# Substitutions in a nanobody directed at a Streptomyces GntR-type domain

The starting design was a 126-residue nanobody (VHH) that had no well-defined placement on its target, an HTH gntR-type domain-containing protein from Streptomyces. All structures and binding effects here were computed rather than measured and, however plausible, remain predictions.

Target sequence: MGPKSEPVYRTIREWIATGKYSPGSKLPSERTLSEELEIGRTALRQVLAKLVAEGVVEVHGRSSYRVPDRSVTTEAPADVEPNPGRSMASGRCTTTAG

Starting design: EVQLVESGGGLVQPGGSLRLSCAASGRPFSVYNMAWFRQAPGQEREFVAGIKHIGGSTLYADSVRGRFTNSRDNSKNTLYLQMNSLRAEDTAVYYCAALLPPPRYDLYDESSYDYWGQGTLVTVSS

Structure prediction before any mutation:
């Protein structure tokens, strides 16, 4: 990252580290970030790409970003696509014949 | 948590000068916008001077513009307020404040600031 990008990168990481933007909340638009943090759009996109690659933020929709929601949900999607046929081929189906 | 400790307050004659310091610790000082506020007896706290962490832009209340200079030294985690040509109306407790800037905020509004020092008293009296 260039010299102008490093303060912006550190600022966004500090936002997340201190809970300024909470898990699941949206970050401001690229335009707003560019204006308020006094950084060009190209350099900002490089900062955001690095933060996404590090798992610090995630893409939300077409051109917006959010803080990952680290909260565990009780409704796991795994219940939506179970594959019981593969599990049951291992011999578990014989126990119900009785 | 950011901890802020002001120092340098005291008694000074009108027309005199004083330099306040604010030592910061606990979080990376370089990413915080910093400001000075003051509160005279019986008055609401008011903005005095601010300095942004990116670009280094400084902002001043009209009442102190040209007389006060706000500066920061990130290598020492310290904010300074050089106060010249002091007047009786500058008498107040001066507070250091730190803001981790969201993209939209009012640098002049005390409710924007996350962390505050305990204050240092400045008395301008003949």
């Amino acid at each position: 990252m260039g010299p102008k990008s490093e303060p912006v990168y550190r600022t966004i990481r500090e936002w997340i580290a201190t809970g300024k933007y909470s898990p699941g909340s949206k970050l401001p638009s690229e335009r707003t970030l560019s204006e308020e943090l006094e950084i060009g759009r190209t350099a900002l996109r490089q900062v955001l790409a690095k933060l996404v690659a590090e798992g610090v933020v995630e893409v939300h929709g077409r051109s917006s970003y959010r803080v990952p929601d680290r909260s565990v949900t009780t409704e796991a999607p795994a219940d939506v696509e179970p594959n019981p046929g593969r599990s049951m081929a291992s011999g578990r189906c014989t126990t119900t014949a009785g | 948590e950011v901890q802020l400790v002001e120092s340098g307050g005291g008694l000074v004659q009108p027309g005199g000068s004083l330099r306040l310091s604010c030592a910061a610790s606990g979080r990376p000082f370089s990413v915080y916008n910093m400001a000075w506020f003051r509160q005279a007896p019986g008055q609401e706290r008011e903005f005095v001077a601010g300095i942004k962490h990116i670009g280094g832009s400084t902002l001043y209340a009209d009442s102190v513009r040209g007389r006060f200079t706000n500066s920061r030294d990130n290598s020492k985690n310290t904010l300074y307020l050089q106060m010249n040509s002091l007047r009786a109306e500058d008498t107040a407790v001066y507070y250091c404040a730190a803001l981790l800037p969201p993209p939209r905020y009012d640098l002049y509004d005390e409710s924007s600031y996350d962390y505050w020092g305990q204050g240092t008293l400045v008395t301008v009296s003949s």

Residues were numbered sequentially along each chain, not by an antibody scheme. Each variant was made from, and compared with, the best design up to that point, called the working design.

## The three binding loops

The first variant combined G55D and S57G in CDR2 with P102L in CDR3, positions that had no assignable contacts. Predicted affinity for the target worsened. The binder still lacked a settled position, so contacts could not explain the decline, and the starting design was kept.

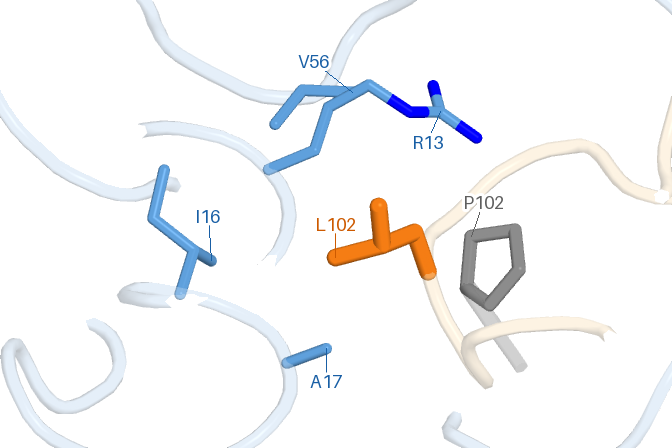
P102L in an overlay near target R13, I16 and A17, with the old side chain gray, the new one orange and target residues blue. Here and below, any dashes link polar atoms that lie close in one sampled model; the text goes by what most predictions agree on, which may be fewer bonds.

H53F in CDR2 and P101V in CDR3 replaced a polar ring with a nonpolar one and removed a proline's backbone constraint. Neither original residue had a known partner. The computed binding outlook was negative. No reliable docking emerged to suggest a reason, and the pair was dropped.

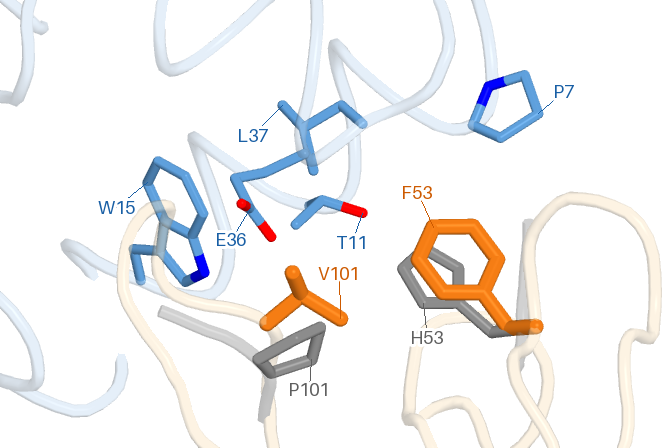
H53F and P101V with target P7, T11, W15, E36 and L37.

P101V was next paired with V31I, which added one carbon to a CDR1 side chain that likewise had no defined contacts. The pair was predicted to weaken affinity, and the placement stayed uncertain. The shared P101V might have been unhelpful in this background, but it was not tested alone.

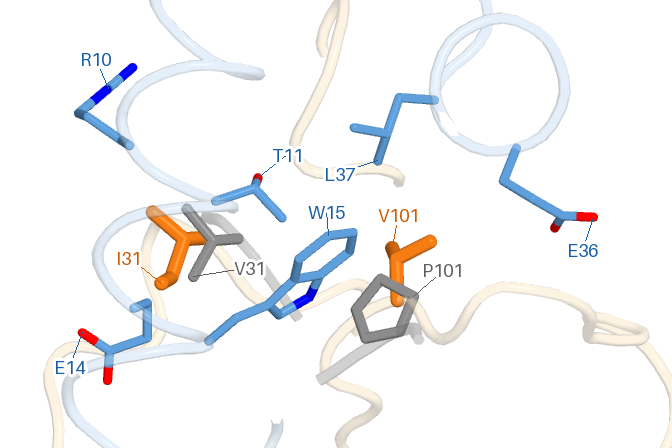
V31I and P101V with target R10, E14, W15 and L37.

S30D and V31I altered adjacent CDR1 residues, neither with an established partner. Carrying both, the binder was improved in predicted binding and became the working design. It now adopted a defined pose, in which D30 formed a salt bridge with target R10 and I31 lay against target R10 and E14. A charge pair beside a nonpolar contact plausibly anchored the loop on this helix, although the two contributions were not separated.

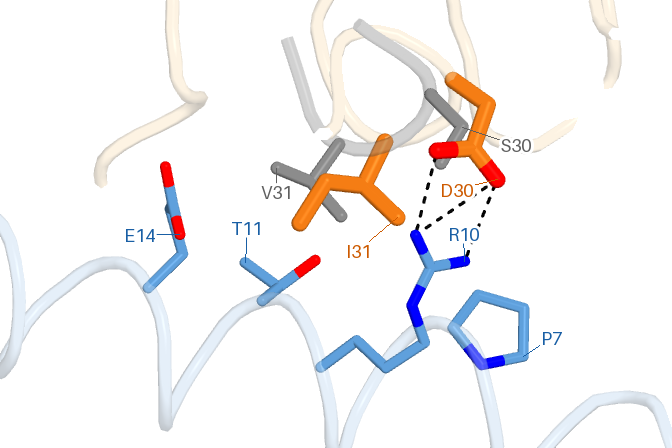
S30D and V31I with target P7, R10, T11 and E14.

## Contacts with target R10, W15 and L37

D30T removed the charge that paired with target R10, while L100F enlarged a CDR3 leucine resting against target E14, W15 and K20. The binder bearing them was predicted to underperform the working design by a wide margin. Its defined pose disappeared, perhaps because the salt bridge was gone, the rigid ring fitted poorly, or both.

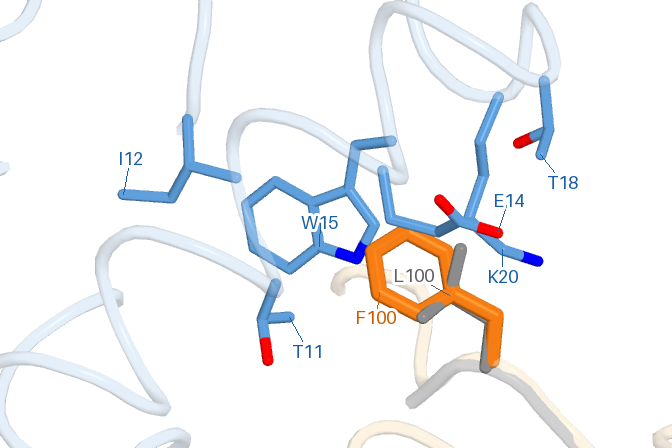
L100F in an overlay with target E14, W15, T18 and K20.

D30Y replaced the same partner of target R10 with an aromatic residue, and I54N put a polar amide where isoleucine had met target L37 and E38. The combination was modelled as strongly affinity-reducing, with no dependable placement. Tyrosine cannot supply aspartate's negative charge, and asparagine was probably a poor match for the target leucine.

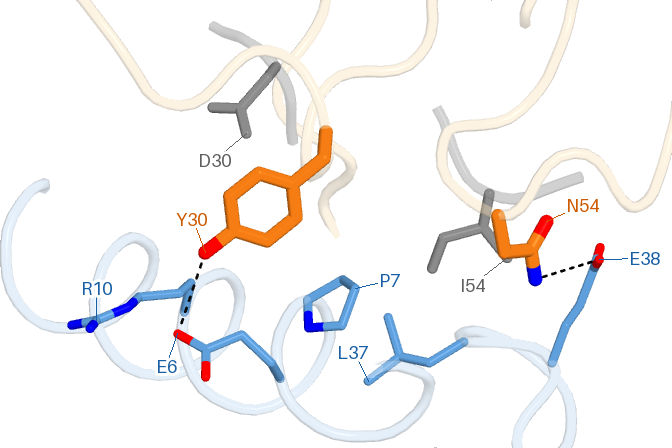
D30Y and I54N with target P7, R10, L37 and E38.

I54G deleted the side chain touching target L37 and E38, and L100F again changed the leucine beside target E14, W15 and K20. Predicted affinity worsened sharply, and the binder's position became uncertain. Since binder D30 was intact, its charge appeared insufficient to hold the pose when these nonpolar contacts were disturbed.

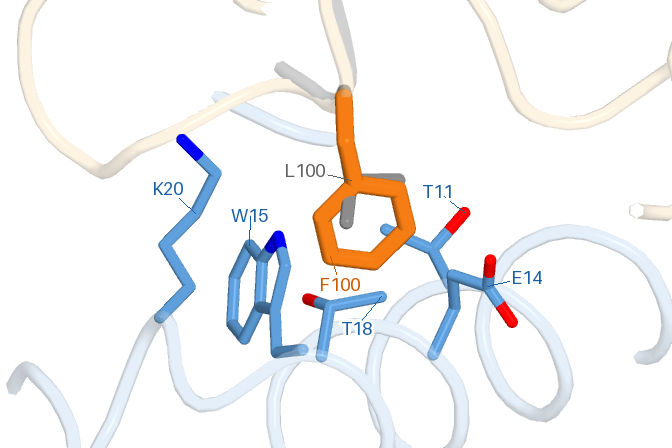
L100F in an overlay with target T11, E14, W15 and K20.

## CDR2 and CDR3 near target P7 and K20

H53F and P102R changed two marginal contacts, as H53 had only grazed target P7, and P102 target W15 and K20. The computed outlook for binding was positive, and this variant became the working design. F53 settled against target P7, R102 lay along target W15, and binder P103 gained a contact with target T32. Fuller packing probably outweighed the closeness of R102 to the like-charged target K20. H53F had earlier belonged to an unfavorable pair, so either its companion or the background appeared to matter.

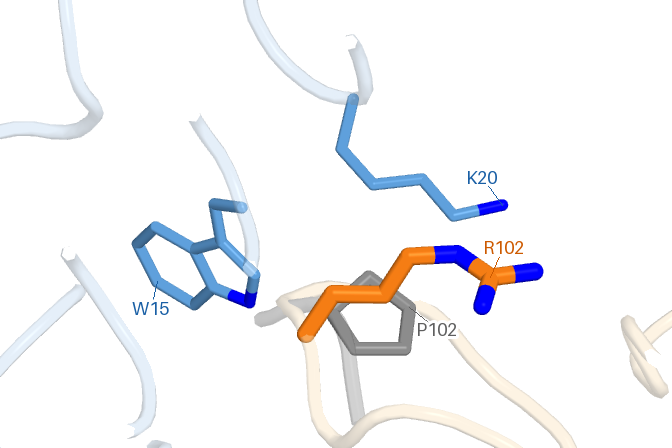
P102R in an overlay with target W15 and K20.

F53Y added a hydroxyl to the ring on target P7, and G55N added a side chain where there had been no persistent contact. The resulting binder was predicted to perform about like the working design and was not adopted. Y53 still met target P7 and N55 found no steady partner, while binder I54 lost its contact with target L37. Position 53 seemed to accept either aromatic ring.

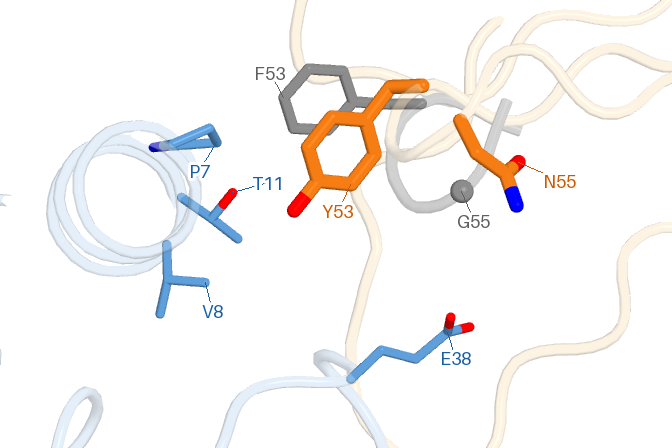
F53Y and G55N with target P7, V8, T11 and E38.

I54V shortened the side chain on target L37 and E38, R102A truncated the one on target W15, and Y105H changed a residue without a regular partner. Together they were predicted to be affinity-reducing. V54 kept only target E38, A102 touched target W15 and K20, and H105 brushed that lysine. Smaller side chains may have given up more packing than relief of the charge repulsion could repay.

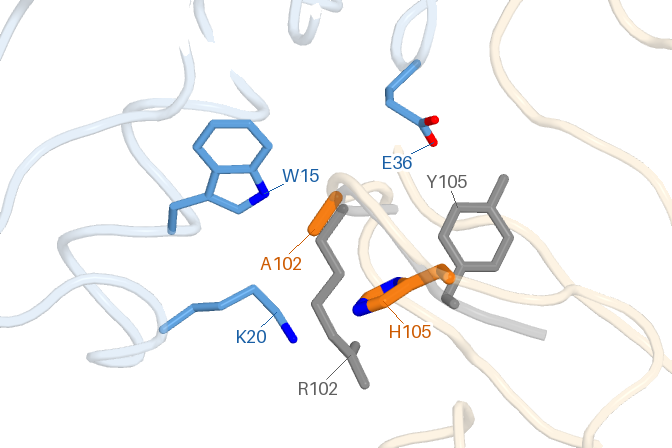
R102A and Y105H with target W15, K20 and E36.

## Charge pairs and hydrogen bonds along the target helices

R27K exchanged the CDR1 arginine that formed a salt bridge with target E14, and L100I moved the branch point of the leucine on target E14 and W15. Modelled affinity fell steeply, and no clear pose remained. Both substitutions preserved chemical class, which suggested that shape mattered at one or both sites: lysine lacks arginine's flat, forked group, and isoleucine is bulkier near the backbone.

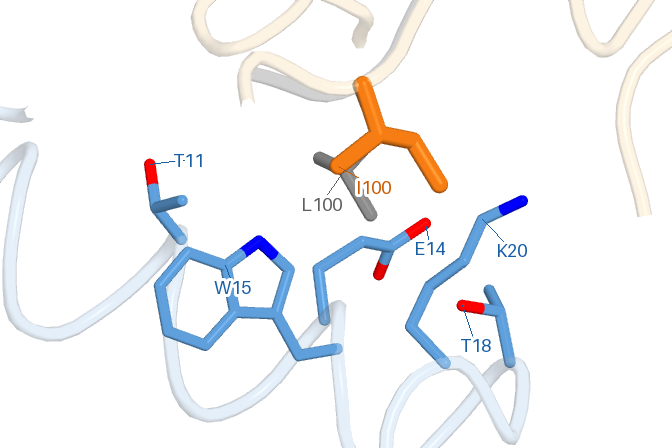
L100I in an overlay with target T11, E14, W15 and T18.

D30G and I54G stripped away the side chains that engaged target R10 and target L37 and E38, respectively. The predicted outlook was strongly negative, and the binder could no longer be placed reliably. Losing contacts in two loops, along with glycine's added flexibility, was a likely cause.

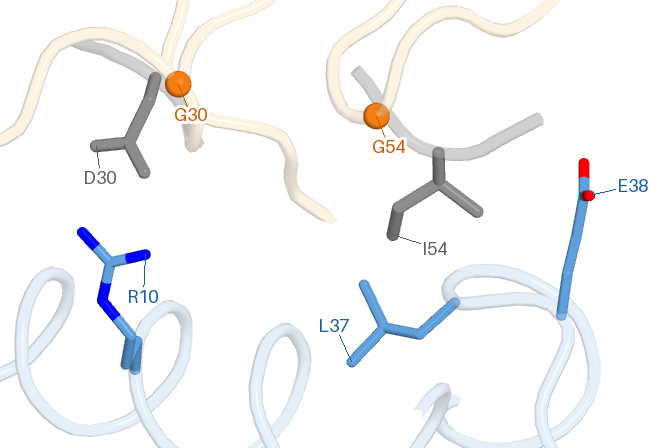
D30G and I54G in an overlay with target R10, L37 and E38.

P28Y, P101F and D114T came together. Binder P28 had rested on target E14, the backbone of P101 had hydrogen-bonded to target W15, and D114 had formed a salt bridge with target K20. The set was expected to weaken affinity greatly and gave no settled complex. Threonine could not preserve the charge pair, and large rings in place of two prolines may have reshaped the loops.

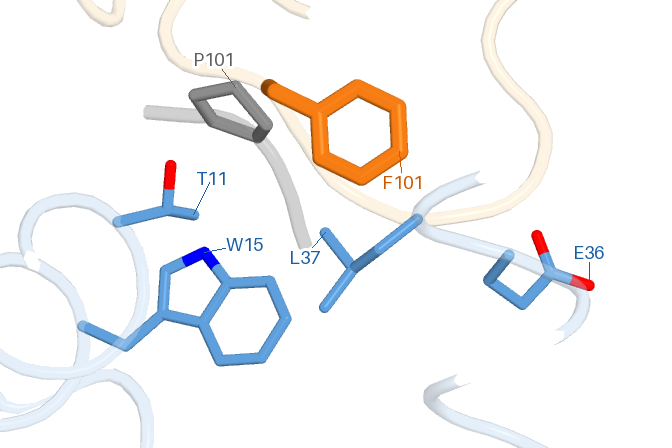
P101F with target T11, W15, E36 and L37.

Another variant carried Y32I, R104Y and Y113I. Binder Y32 had both lain against and hydrogen-bonded to target E14, whereas R104 had only skimmed target E36 and Y113 had no lasting contact. With these substitutions, the binder was severely impaired in predicted binding and lost its defined orientation. Removal of the Y32 hydrogen bond was the most direct explanation, though the other changes could have altered the shape of CDR3.

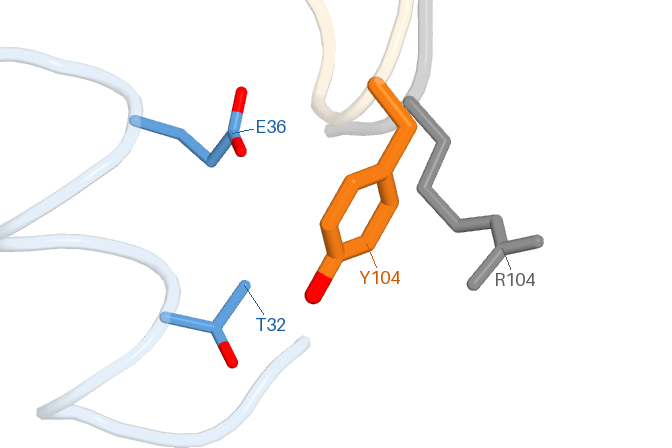
R104Y in an overlay with target T32 and E36.

## CDR3 and its neighbors around target W15

P101V changed the residue whose backbone bonded to target W15, and R102F replaced the arginine lying on that tryptophan near target K20. The binder bearing both outperformed the working design in predicted binding and took its place. V101 kept the hydrogen bond and F102 contacted target W15 and K20, although a salt bridge between binder K52 and target E38 was lost. An uncharged ring plausibly offered packing without repulsion. P101V, twice part of unfavorable pairs in the starting design, was at least tolerated here.

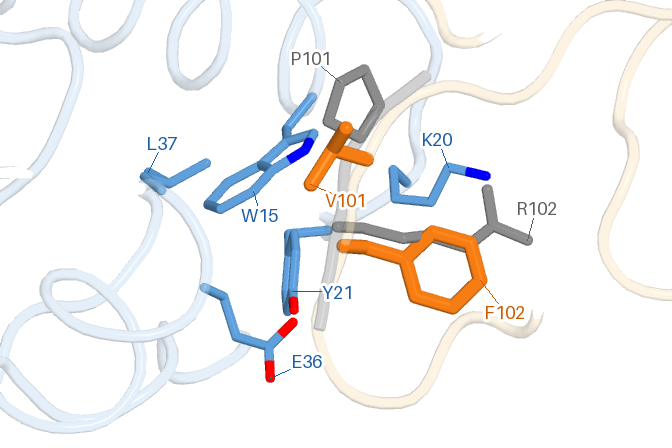
P101V and R102F with target W15, K20, Y21 and L37.

Y32N shortened the hydrogen-bonding partner of target E14, and F102I removed the ring on target W15 and K20. The pair was computed to be strongly affinity-reducing, leaving the pose unresolved. Asparagine probably could not match tyrosine's reach, and branched isoleucine may have suited the flat tryptophan less well.

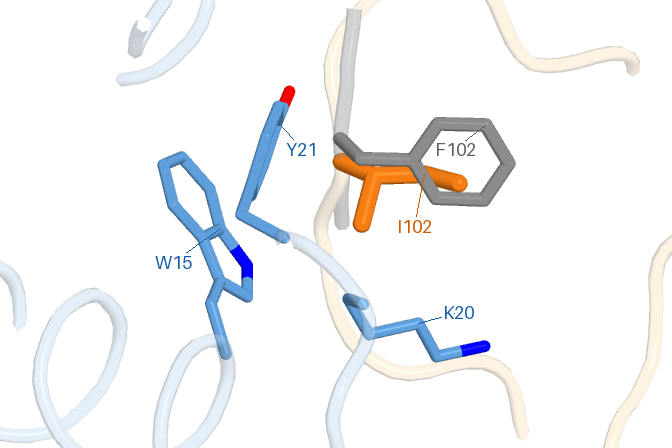
F102I with target W15, K20 and Y21.

I31W enlarged the residue on target R10 and E14, F53V shrank the one on target P7, and P103Y replaced a proline nestled against target P28, T32 and E36. Predicted affinity dropped markedly, with no trustworthy placement. Crowding at position 31 or 103 and lost reach at position 53 were all possible causes.

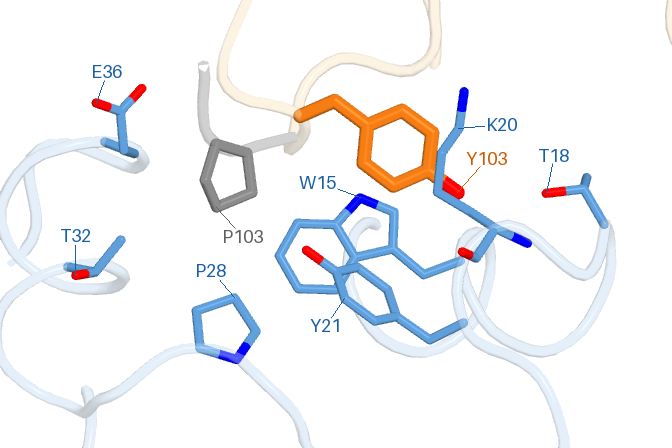
P103Y in an overlay with target W15, P28, T32 and E36.

F102R returned arginine to the site on target W15 and K20, Y105K replaced a tyrosine in glancing contact with target E36, and D106S removed a charge that had no steady target partner. The modelled outlook was positive, and all three were carried into the working design. R102 lay against target W15 and K20 despite the like charge, and binder D114 gained packing against that lysine. Neither K105 nor S106 made a persistent contact, so the contacts did not clearly explain the gain. A more positive loop might have suited the nearby acidic target residues.

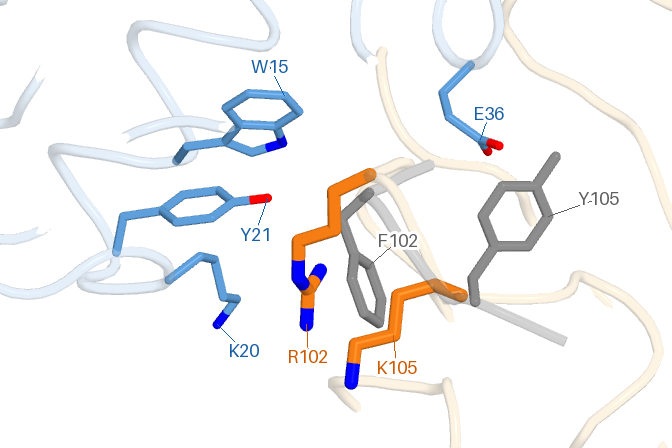
F102R and Y105K with target W15, K20, Y21 and E36.

R27Q neutralized the arginine that paired with target E14 and touched target T18, L100D put an acid in place of the leucine on target E14, W15 and K20, and R102K changed the arginine on target W15 and K20. These substitutions were predicted to weaken affinity greatly, and the pose became indeterminate. Likely causes included the missing salt bridge and a carboxylate placed beside target E14, at a site that leucine had filled.

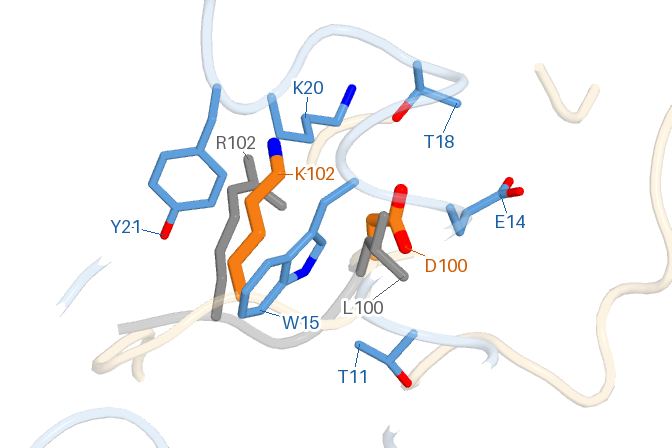
L100D and R102K in an overlay with target E14, W15, T18 and K20.

## The whole interface

The best design overall carried S30D, V31I, H53F, P101V, P102R, Y105K and D106S. Its predicted binding was far better than that of the starting design, and its modelled interface was well defined, with binder K52 again paired with target E38.

Final design: EVQLVESGGGLVQPGGSLRLSCAASGRPFDIYNMAWFRQAPGQEREFVAGIKFIGGSTLYADSVRGRFTNSRDNSKNTLYLQMNSLRAEDTAVYYCAALLVRPRKSLYDESSYDYWGQGTLVTVSS

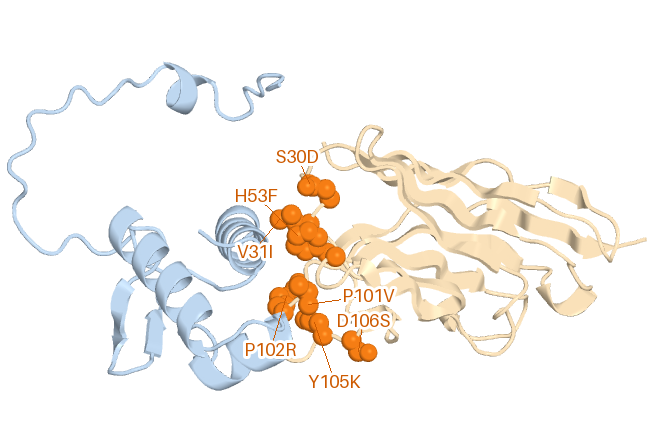
The final complex, with the target pale blue, the binder pale orange and side chains that differ from the start as orange spheres.

The predictions favored a binder that met the target's exposed charges with complementary partners and packed closely between them. In CDR1, this meant aspartate at position 30 for target R10, isoleucine at 31 across target R10 and E14, and arginine at 27, proline at 28 and tyrosine at 32 around target E14. In CDR2, it meant an aromatic ring at 53 for target P7, isoleucine at 54 to reach target L37, and lysine at 52 for target E38, although one improved variant lacked that salt bridge.

In CDR3, the favored arrangement surrounded target W15 with leucine at 100, a backbone hydrogen bond from 101, a large side chain with a flat group at 102 (arginine or phenylalanine), and proline at 103. Aspartate at 114 paired with target K20, while binder positions 55, 105 and 106 had room for change.

The predictions disfavored variants that removed the charge at 30 or 114, replaced binder R27 or Y32, shrank position 54, altered the leucine at 100, or put large rings at 28, 31, 101 or 103. Because each of these substitutions came with others, the evidence was firmest at binder positions 27, 30, 32, 54 and 100, where different replacements repeatedly accompanied weaker predicted binding.